# Designing a minibinder against RimM

The target was the ribosome maturation factor RimM from Desulfovibrionaceae.

Target sequence: MSDRNEAGRGMVLVGTVVKPHGIRGEVCVEHYADSPELFQRGQIVFLGQPRKKNTRLSIRTVRQHKGRLLLTLQGVDDRNAAELLRGAELYVPESQLPELDDGDFYLRDLLGLTVQQADGTELGVLERFFEAPGQITWVVIHPSGREILLPAVDAFVDDIDLESGIITVQPPEGLVELYLAPRSAQKDE

Starting minibinder: MKVKIKLLINGKPYELEVDLDEDDDEIDLSEFLKGLKNYTIFIDLRDVETGKILYPLYFEIRN

Structure prediction before any mutation:
């Protein structure tokens, strides 16, 4: 049995600097991680910008603001310095991610994969998910543009093949039709 | 706030819209469950104005 796949040594994109915030060097970051705990004091991030080598920086402070993160970075102390980071991408080494349990980081690896039924019928691409206590729901975007919400319960998920990029599912009876069938004709405006 | 509700109960779909306010945030589904001893229910709850997914829920009841 192979000890492990060496592909795990890569860098993971976890956010993008949108803009400076305030005058003290904060940057507003749109984050892509499932958990904001990756952005905490002392975390080392790698900042990627066009035509520059990635820069290793330490997060000094973090707070949430209107669905984004406000970070200060060591060495970025005023708005002029923060402005130079607009559009920069933030990476962490995959090795710095918390130890996987069966749900959390595996879900992140599933984003963008094709979801199909056991008979090969494509349902769409897994765009995002919702977490609730004890329950995860996948949001799958069908080629028609419609959103299909699928409970990620073991009985409904047959196989996840990261190498092929395909997830095979058996949704509960009626669920696909709930999203793809024409709307009820009895609905009044 | 107007909310669109999609239900799937034992494979049967239903759709309805309700207007939730500060004083009445409960949604009575008893008419859809009448006579059922064992059922599965899936709920997709969305804000009508924005289309934002509010509260997806799936569970199974056995009596």
């Amino acid at each position: 049995m192979s000890d492990r796949n060496e592909a795990g040594r890569g860098m993971v994109l976890v956010g993008t600097v949108v803009k400076p915030h305030g005058i003290r060097g904060e940057v507003c970051v749109e984050h892509y991680a499932d958990s904001p705990e990756l952005f905490q004091r002392g975390q080392i991030v790698f900042l990627g910008q066009p035509r520059k080598k990635n820069t290793r920086l330490s997060i000094r402070t973090v707070r949430q603001h209107k669905g984004r993160l406000l970070l200060t970075l060591q060495g970025v102390d005023d708005r002029n310095a923060a402005e130079l980071l607009r559009g920069a991408e933030l990476y962490v080494p995959e090795s710095q991610l918390p130890e996987l349990d069966d749900g959390d980081f595996y879900l992140r690896d599933l984003l963008g994969l094709t979801v199909q039924q056991a008979d090969g019928t494509e349902l769409g691409v897994l765009e995002r998910f919702f977490e609730a206590p004890g329950q995860i729901t996948w949001v799958v975007i069908h080629p028609s543009g419609r959103e299909i919400l699928l409970p990620a319960v073991d009985a409904f998920v047959d196989d996840i093949d990261l190498e092929s990029g395909i997830i095979t599912v058996q949704p509960p009876e009626g669920l696909v039709e709930l999203y793809l069938a024409p709307r009820s004709a009895q609905k009044d405006e | 706030m107007k909310v669109k509700i999609k239900l799937l109960i034992n494979g049967k779909p239903y759709e309805l819209e309700v207007d939730l306010d500060e004083d009445d945030d409960e949604i009575d589904l008893s008419e859809f469950l009448k006579g059922l001893k064992n059922y599965t229910i899936f709920i997709d709850l969305r804000d009508v104005e924005t289309g934002k997914i509010l509260y997806p829920l799936y569970f199974e009841i056995r009596n």

Every structure and outcome here was computed, and none was confirmed by experiment.

## Trial 1

We began with K6Q, L8I and Y14I, and the modelled interface deteriorated sharply. Binder K6 had rested against target L178 and Y179, and binder L8 against target G174 and L175, while binder Y14 only grazed target L178. The variant could not be placed reliably, and we could not tell which replacement was responsible.

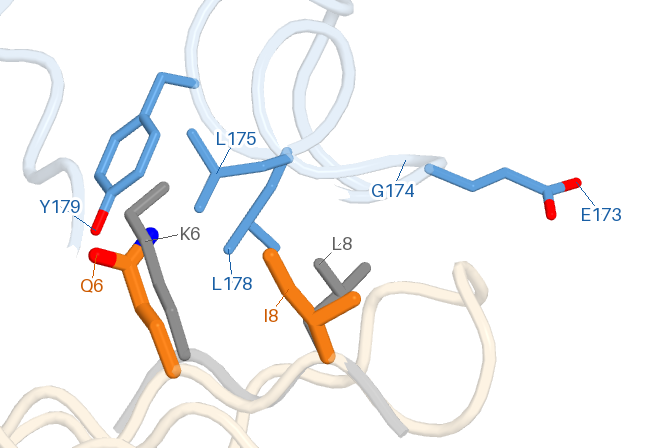
L8I and K6Q near target G174, L175, L178 and Y179, with old side chains gray, new ones orange and target residues blue. Each close-up shows one of several predicted models, with close polar atoms joined by dashes; the text counts only contacts that most of the models share.

## Trial 2

K6M, D44R and I53L together gave a far poorer predicted binder, with no dependable placement. Binder D44 had touched target L149 and Y179, hydrogen bonding to the latter, and binder I53 had covered target F130, V139 and L149. With K6 also changed, several anchors were disturbed at once.

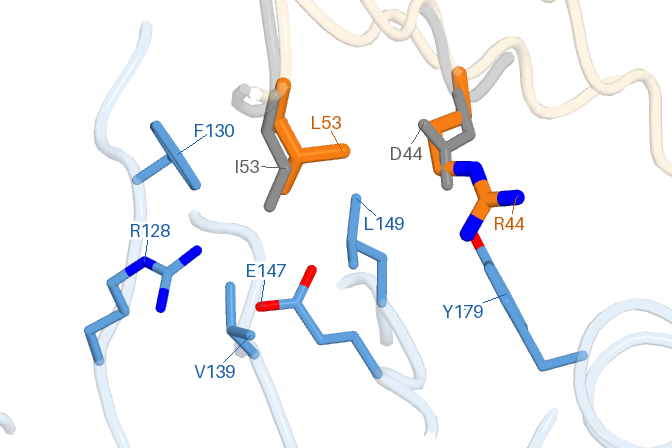
D44R and I53L beside target F130, V139, L149 and Y179.

## Trial 3

On its own, D44Y was expected to hurt badly. A short carboxylate, well suited to accepting a hydrogen bond from target Y179, gave way to a bulky ring, and the binding mode became uncertain. The site beside target L149 probably depended on aspartate's particular size and chemistry.

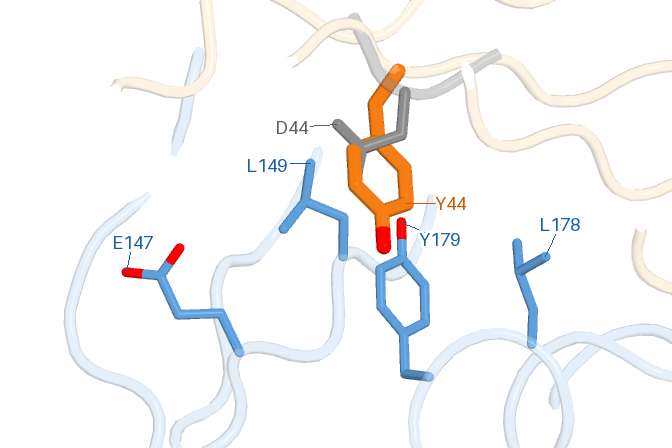
D44Y with target E147, L149, L178 and Y179.

## Trial 4

With P56A, the modelled interface improved greatly, and this became the running best. Alanine, in the binder's fourth strand, met target F130 and T137 just as proline had, but the binder shifted. Its L57 gained contact with target Q135, and its R46 approached the like-charged target R128. Binder F42 left target L178, and binder I53 left target V139.

Why might that trade have paid off? Proline constrains the backbone and lacks an amide hydrogen, so alanine may have let the strand settle more comfortably against the target.

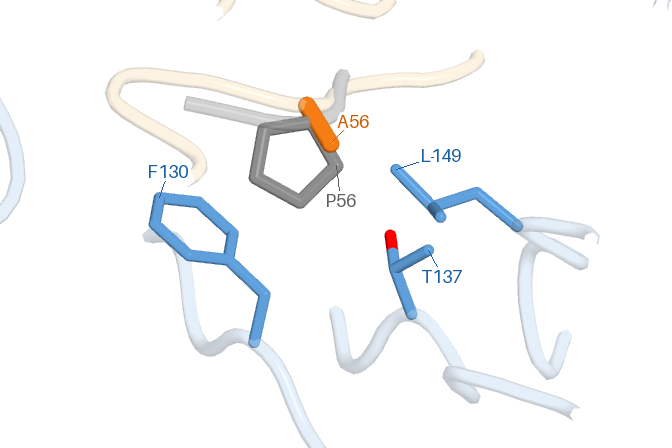
P56A next to target F130, T137 and L149.

## Trial 5

Y58W made a better predicted binder and was carried forward with A56. Like tyrosine, tryptophan lay against target P151 and F156 and formed a backbone hydrogen bond to target Q135. Since the partners were unchanged, we could only infer that the larger ring covered this nonpolar patch more fully.

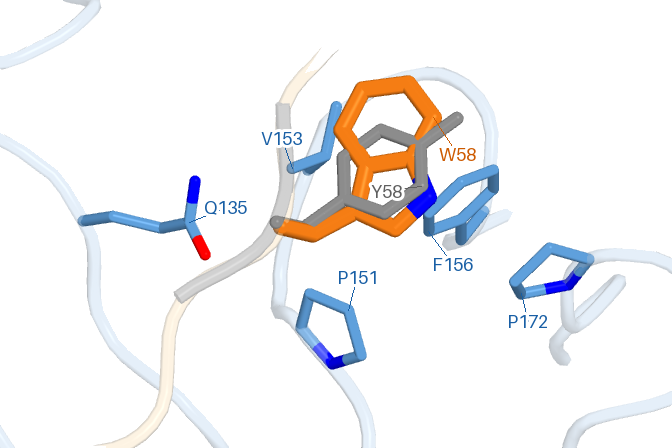
Y58W among target Q135, P151, V153, F156 and P172.

## Trial 6

Next came L7F, D44E and A56M, which were expected to do considerable harm. Binder L7 had only brushed target L178, but D44 held the bond to target Y179, and A56 sat against target F130 and T137. No trustworthy complex emerged. Glutamate kept the charge at greater length, although the accompanying replacements prevented a verdict on length alone.

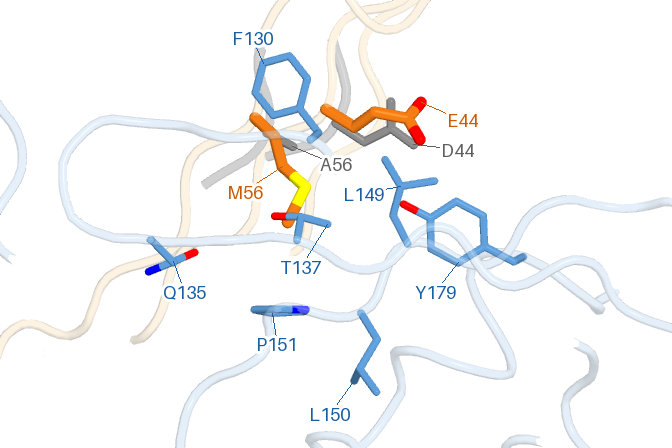
A56M and D44E with target F130, T137, L149 and Y179.

## Trial 7

After D44P, the modelled interface deteriorated severely, leaving the binder's position unresolved. Proline could not reproduce aspartate's hydrogen bond to target Y179, and it may also have distorted the binder's third strand beside target L149. Excess bulk was evidently not the only way to upset this site.

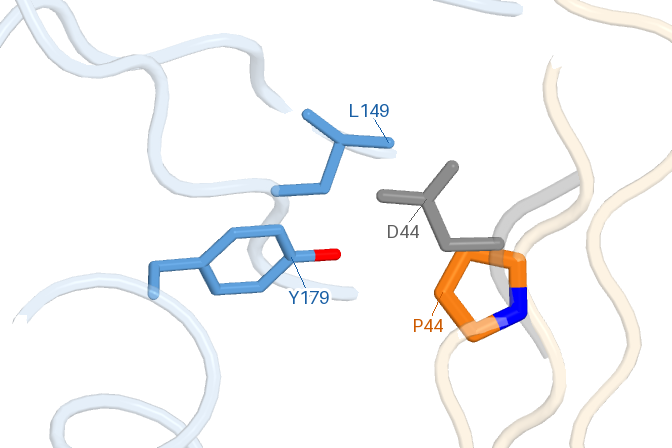
D44P near target L149 and Y179.

## Trial 8

K4L left predicted binding essentially unchanged and was not kept. The binder's lysine had made only glancing contact with target Q186, and leucine found no lasting partner. A nonpolar side chain apparently offered little with nothing to bury it against.

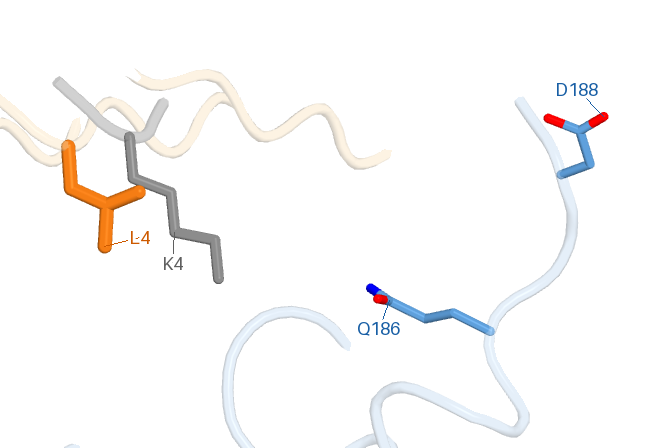
K4L with target Q186 and D188.

## Trial 9

Combining D44I, A56S and W58F produced a much poorer predicted binder that could not be positioned with any certainty. Isoleucine removed the carboxylate facing target Y179, serine added polarity by target F130 and T137, and phenylalanine offered a smaller ring to target P151 and F156. Given the earlier trials, losing binder D44 might have been enough.

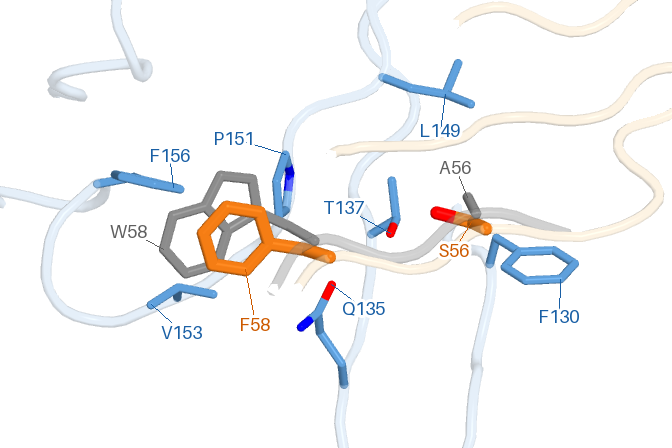
W58F and A56S beside target F130, T137, P151 and F156.

## Trial 10

The single replacement L8R was expected to hurt substantially, and no convincing arrangement of the two chains remained. Binder L8 had nestled against G174 and L175, where the target entered a helix. Glycine leaves the backbone exposed for close packing, which plausibly suited leucine better than a long, charged arginine.

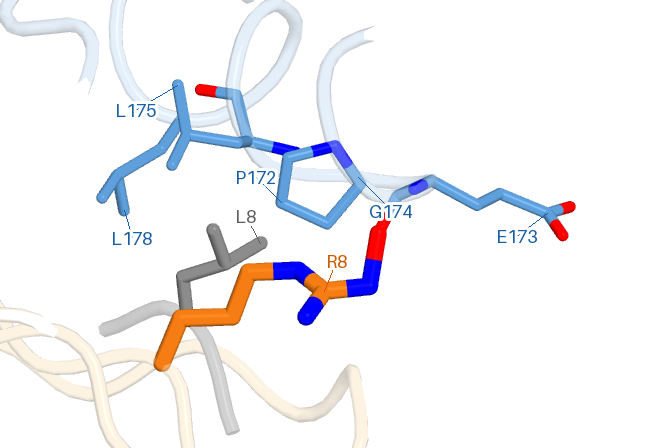
L8R near target E173, G174, L175 and L178.

## Trial 11

With L7N, L8A and R62I, the modelled interface deteriorated drastically and lost any reliable geometry. Binder L7 had been marginal to the interface, and R62 had no regular target partner. That pointed to binder position 8, where alanine might have fallen short of target G174 and L175, though disruption of the binder's fold was also possible.

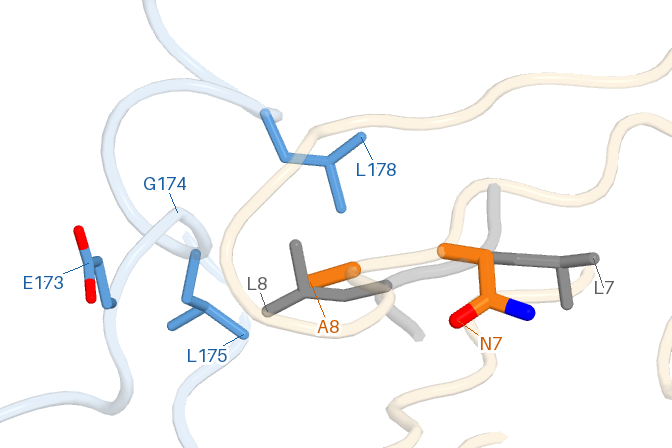
L8A and L7N with target G174, L175 and L178.

## Trial 12

F42M was a poorer predicted binder than the running best. From the binder's third strand, phenylalanine had spanned target L149, P151, L175 and Y179. Methionine kept L149 and P151 but lost the helical residues L175 and Y179. A flexible nonpolar chain seemed unable to bridge the target's strand and helix as the broad ring had.

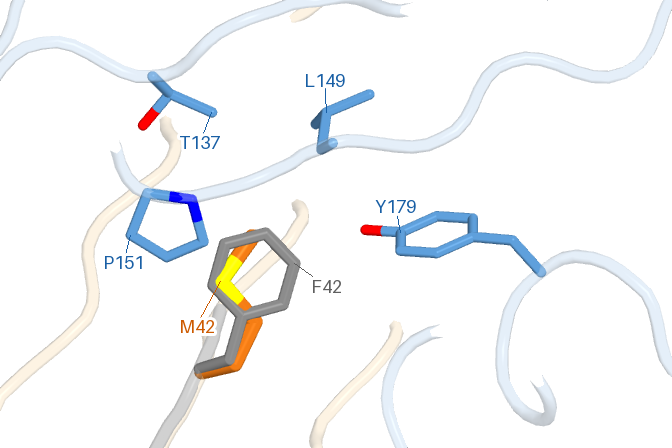
F42M beside target L149, P151 and Y179.

## Trial 13

D25L, L57H and F59Y were together expected to help, and all three entered the running best. Binder H57 lay against target Q135, as leucine had, while binder positions 25 and 59 had no persistent target contact before or after. Histidine might have suited a polar glutamine better, but the contacts did not explain the gain, and no single replacement could be credited.

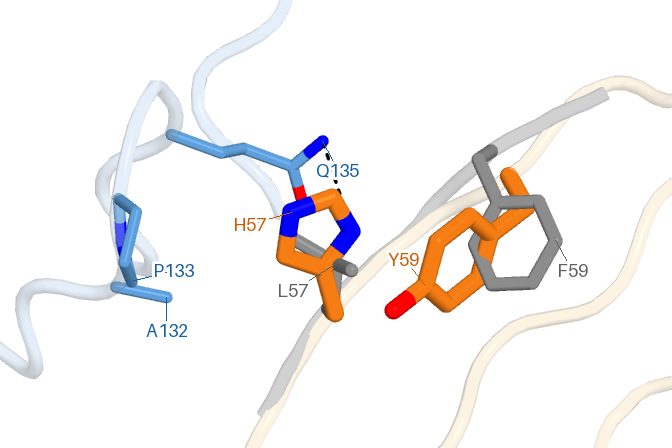
L57H and F59Y with target A132, P133 and Q135.

## Trial 14

I41L made no appreciable difference to the modelled interface, so isoleucine stayed. Although it was next to binder F42 in sequence, neither version engaged the target consistently. Neighbouring side chains in a strand point in opposite directions, which probably explained the tolerance.

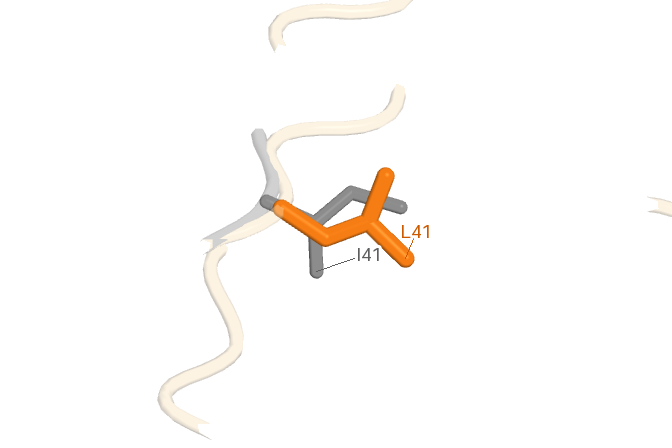
I41L, with no target residue close enough to be drawn.

## Trial 15

The trio K6I, L7V and F42N yielded a far poorer predicted binder. Binder I6 kept target L178 but lost Y179, and V7 gave up leucine's faint contact with target L178. Binder N42 left target L149 and only skimmed P151, L175 and Y179. The binder also shifted, separating its W58 from target P172, which it had touched in the running best. Thinner nonpolar packing was a likely cause, though the blame could not be divided.

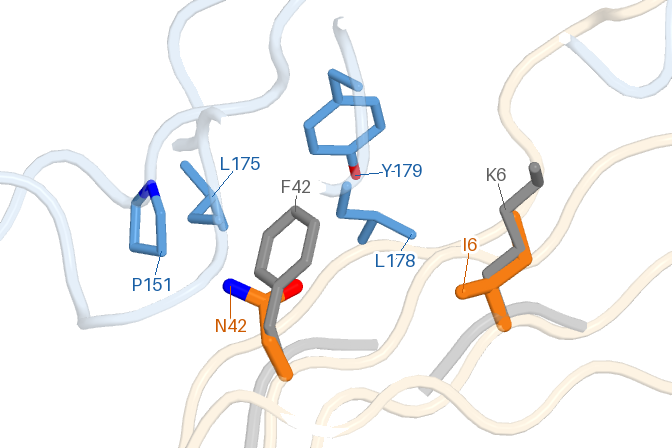
F42N and K6I near target P151, L175, L178 and Y179.

## Trial 16

With F42Y, the modelled interface deteriorated. Tyrosine retained target P151, L175 and Y179, reached L178, and hydrogen bonded to Y179 and the backbone of L149. However, binder positions 42 and 44 both lost their packing against target L149. The new bonds may not have repaid that loss and the cost of burying a hydroxyl. Taken with methionine and asparagine, this suggested a site fitted to a plain aromatic ring.

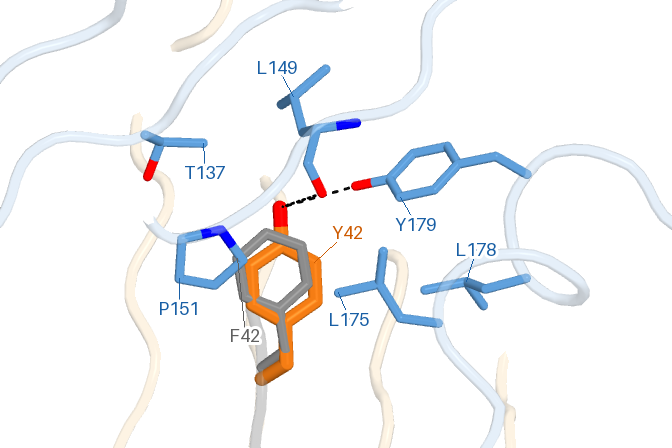
F42Y among target L149, P151, L175, L178 and Y179.

## Trial 17

Y55K was expected neither to help nor to hurt, and it was not adopted. Both side chains merely grazed target F130, so this binder position appeared peripheral. Binder W58 picked up a contact with target V153, without evident benefit.

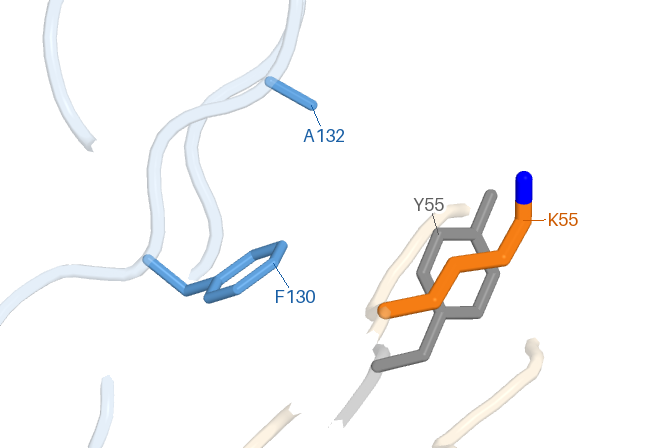
Y55K with target F130 and A132.

## Trial 18

Under K4T, L20V and R62H, the modelled interface held level, and the running best stood. None of these binder positions had a sustained target contact in either form, which was consistent with their indifference to these replacements.

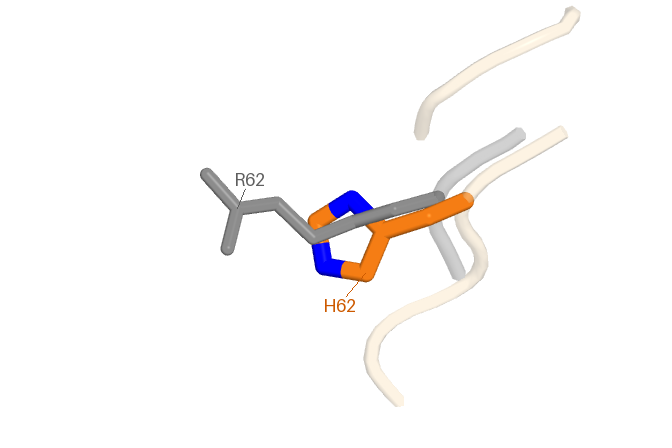
R62H, with no target residue near enough to be shown.

## What the target wanted from a binder

The overall best came from trial 13. It carried D25L, P56A, L57H, Y58W and F59Y, and was a far better predicted binder than the starting design, with a confidently modelled interface.

Final minibinder: MKVKIKLLINGKPYELEVDLDEDDLEIDLSEFLKGLKNYTIFIDLRDVETGKILYAHWYEIRN

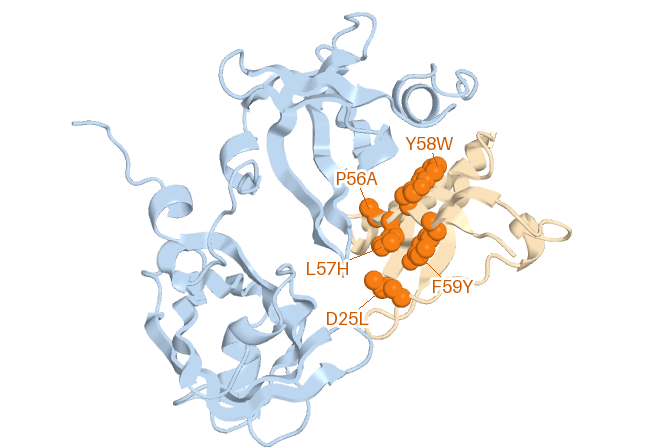
The whole final complex, with the target pale blue, the binder pale orange and side chains that differ from the start as orange spheres.

The predictions favored a largely nonpolar interface with a few well-placed polar groups. At its heart, binder F42 bridged target L149, P151, L175 and Y179, and binder D44 hydrogen bonded to target Y179. Phenylalanine outperformed both methionine and tyrosine, and every variant lacking the aspartate fared far worse, although only D44Y and D44P were tested alone. Binder L8 supplied nonpolar cover for target G174 and L175.

Along the binder's fourth strand, the predictions preferred a small alanine at 56, against target F130 and T137, and a large tryptophan at 58, against target P151, F156 and P172, with its backbone bonded to target Q135. Binder H57 also met Q135, but its benefit was never isolated.

Other binder contacts were retained without individual tests: K6 on target L178 and Y179, I53 on target F130 and L149, and R46 in a salt bridge with target E147.

The predictions argued against proline at binder position 56, arginine at 8, and replacing F42 or D44, even when a replacement brought extra hydrogen bonds. The changes tried at peripheral binder positions such as 4, 41 and 55 offered no predicted gain.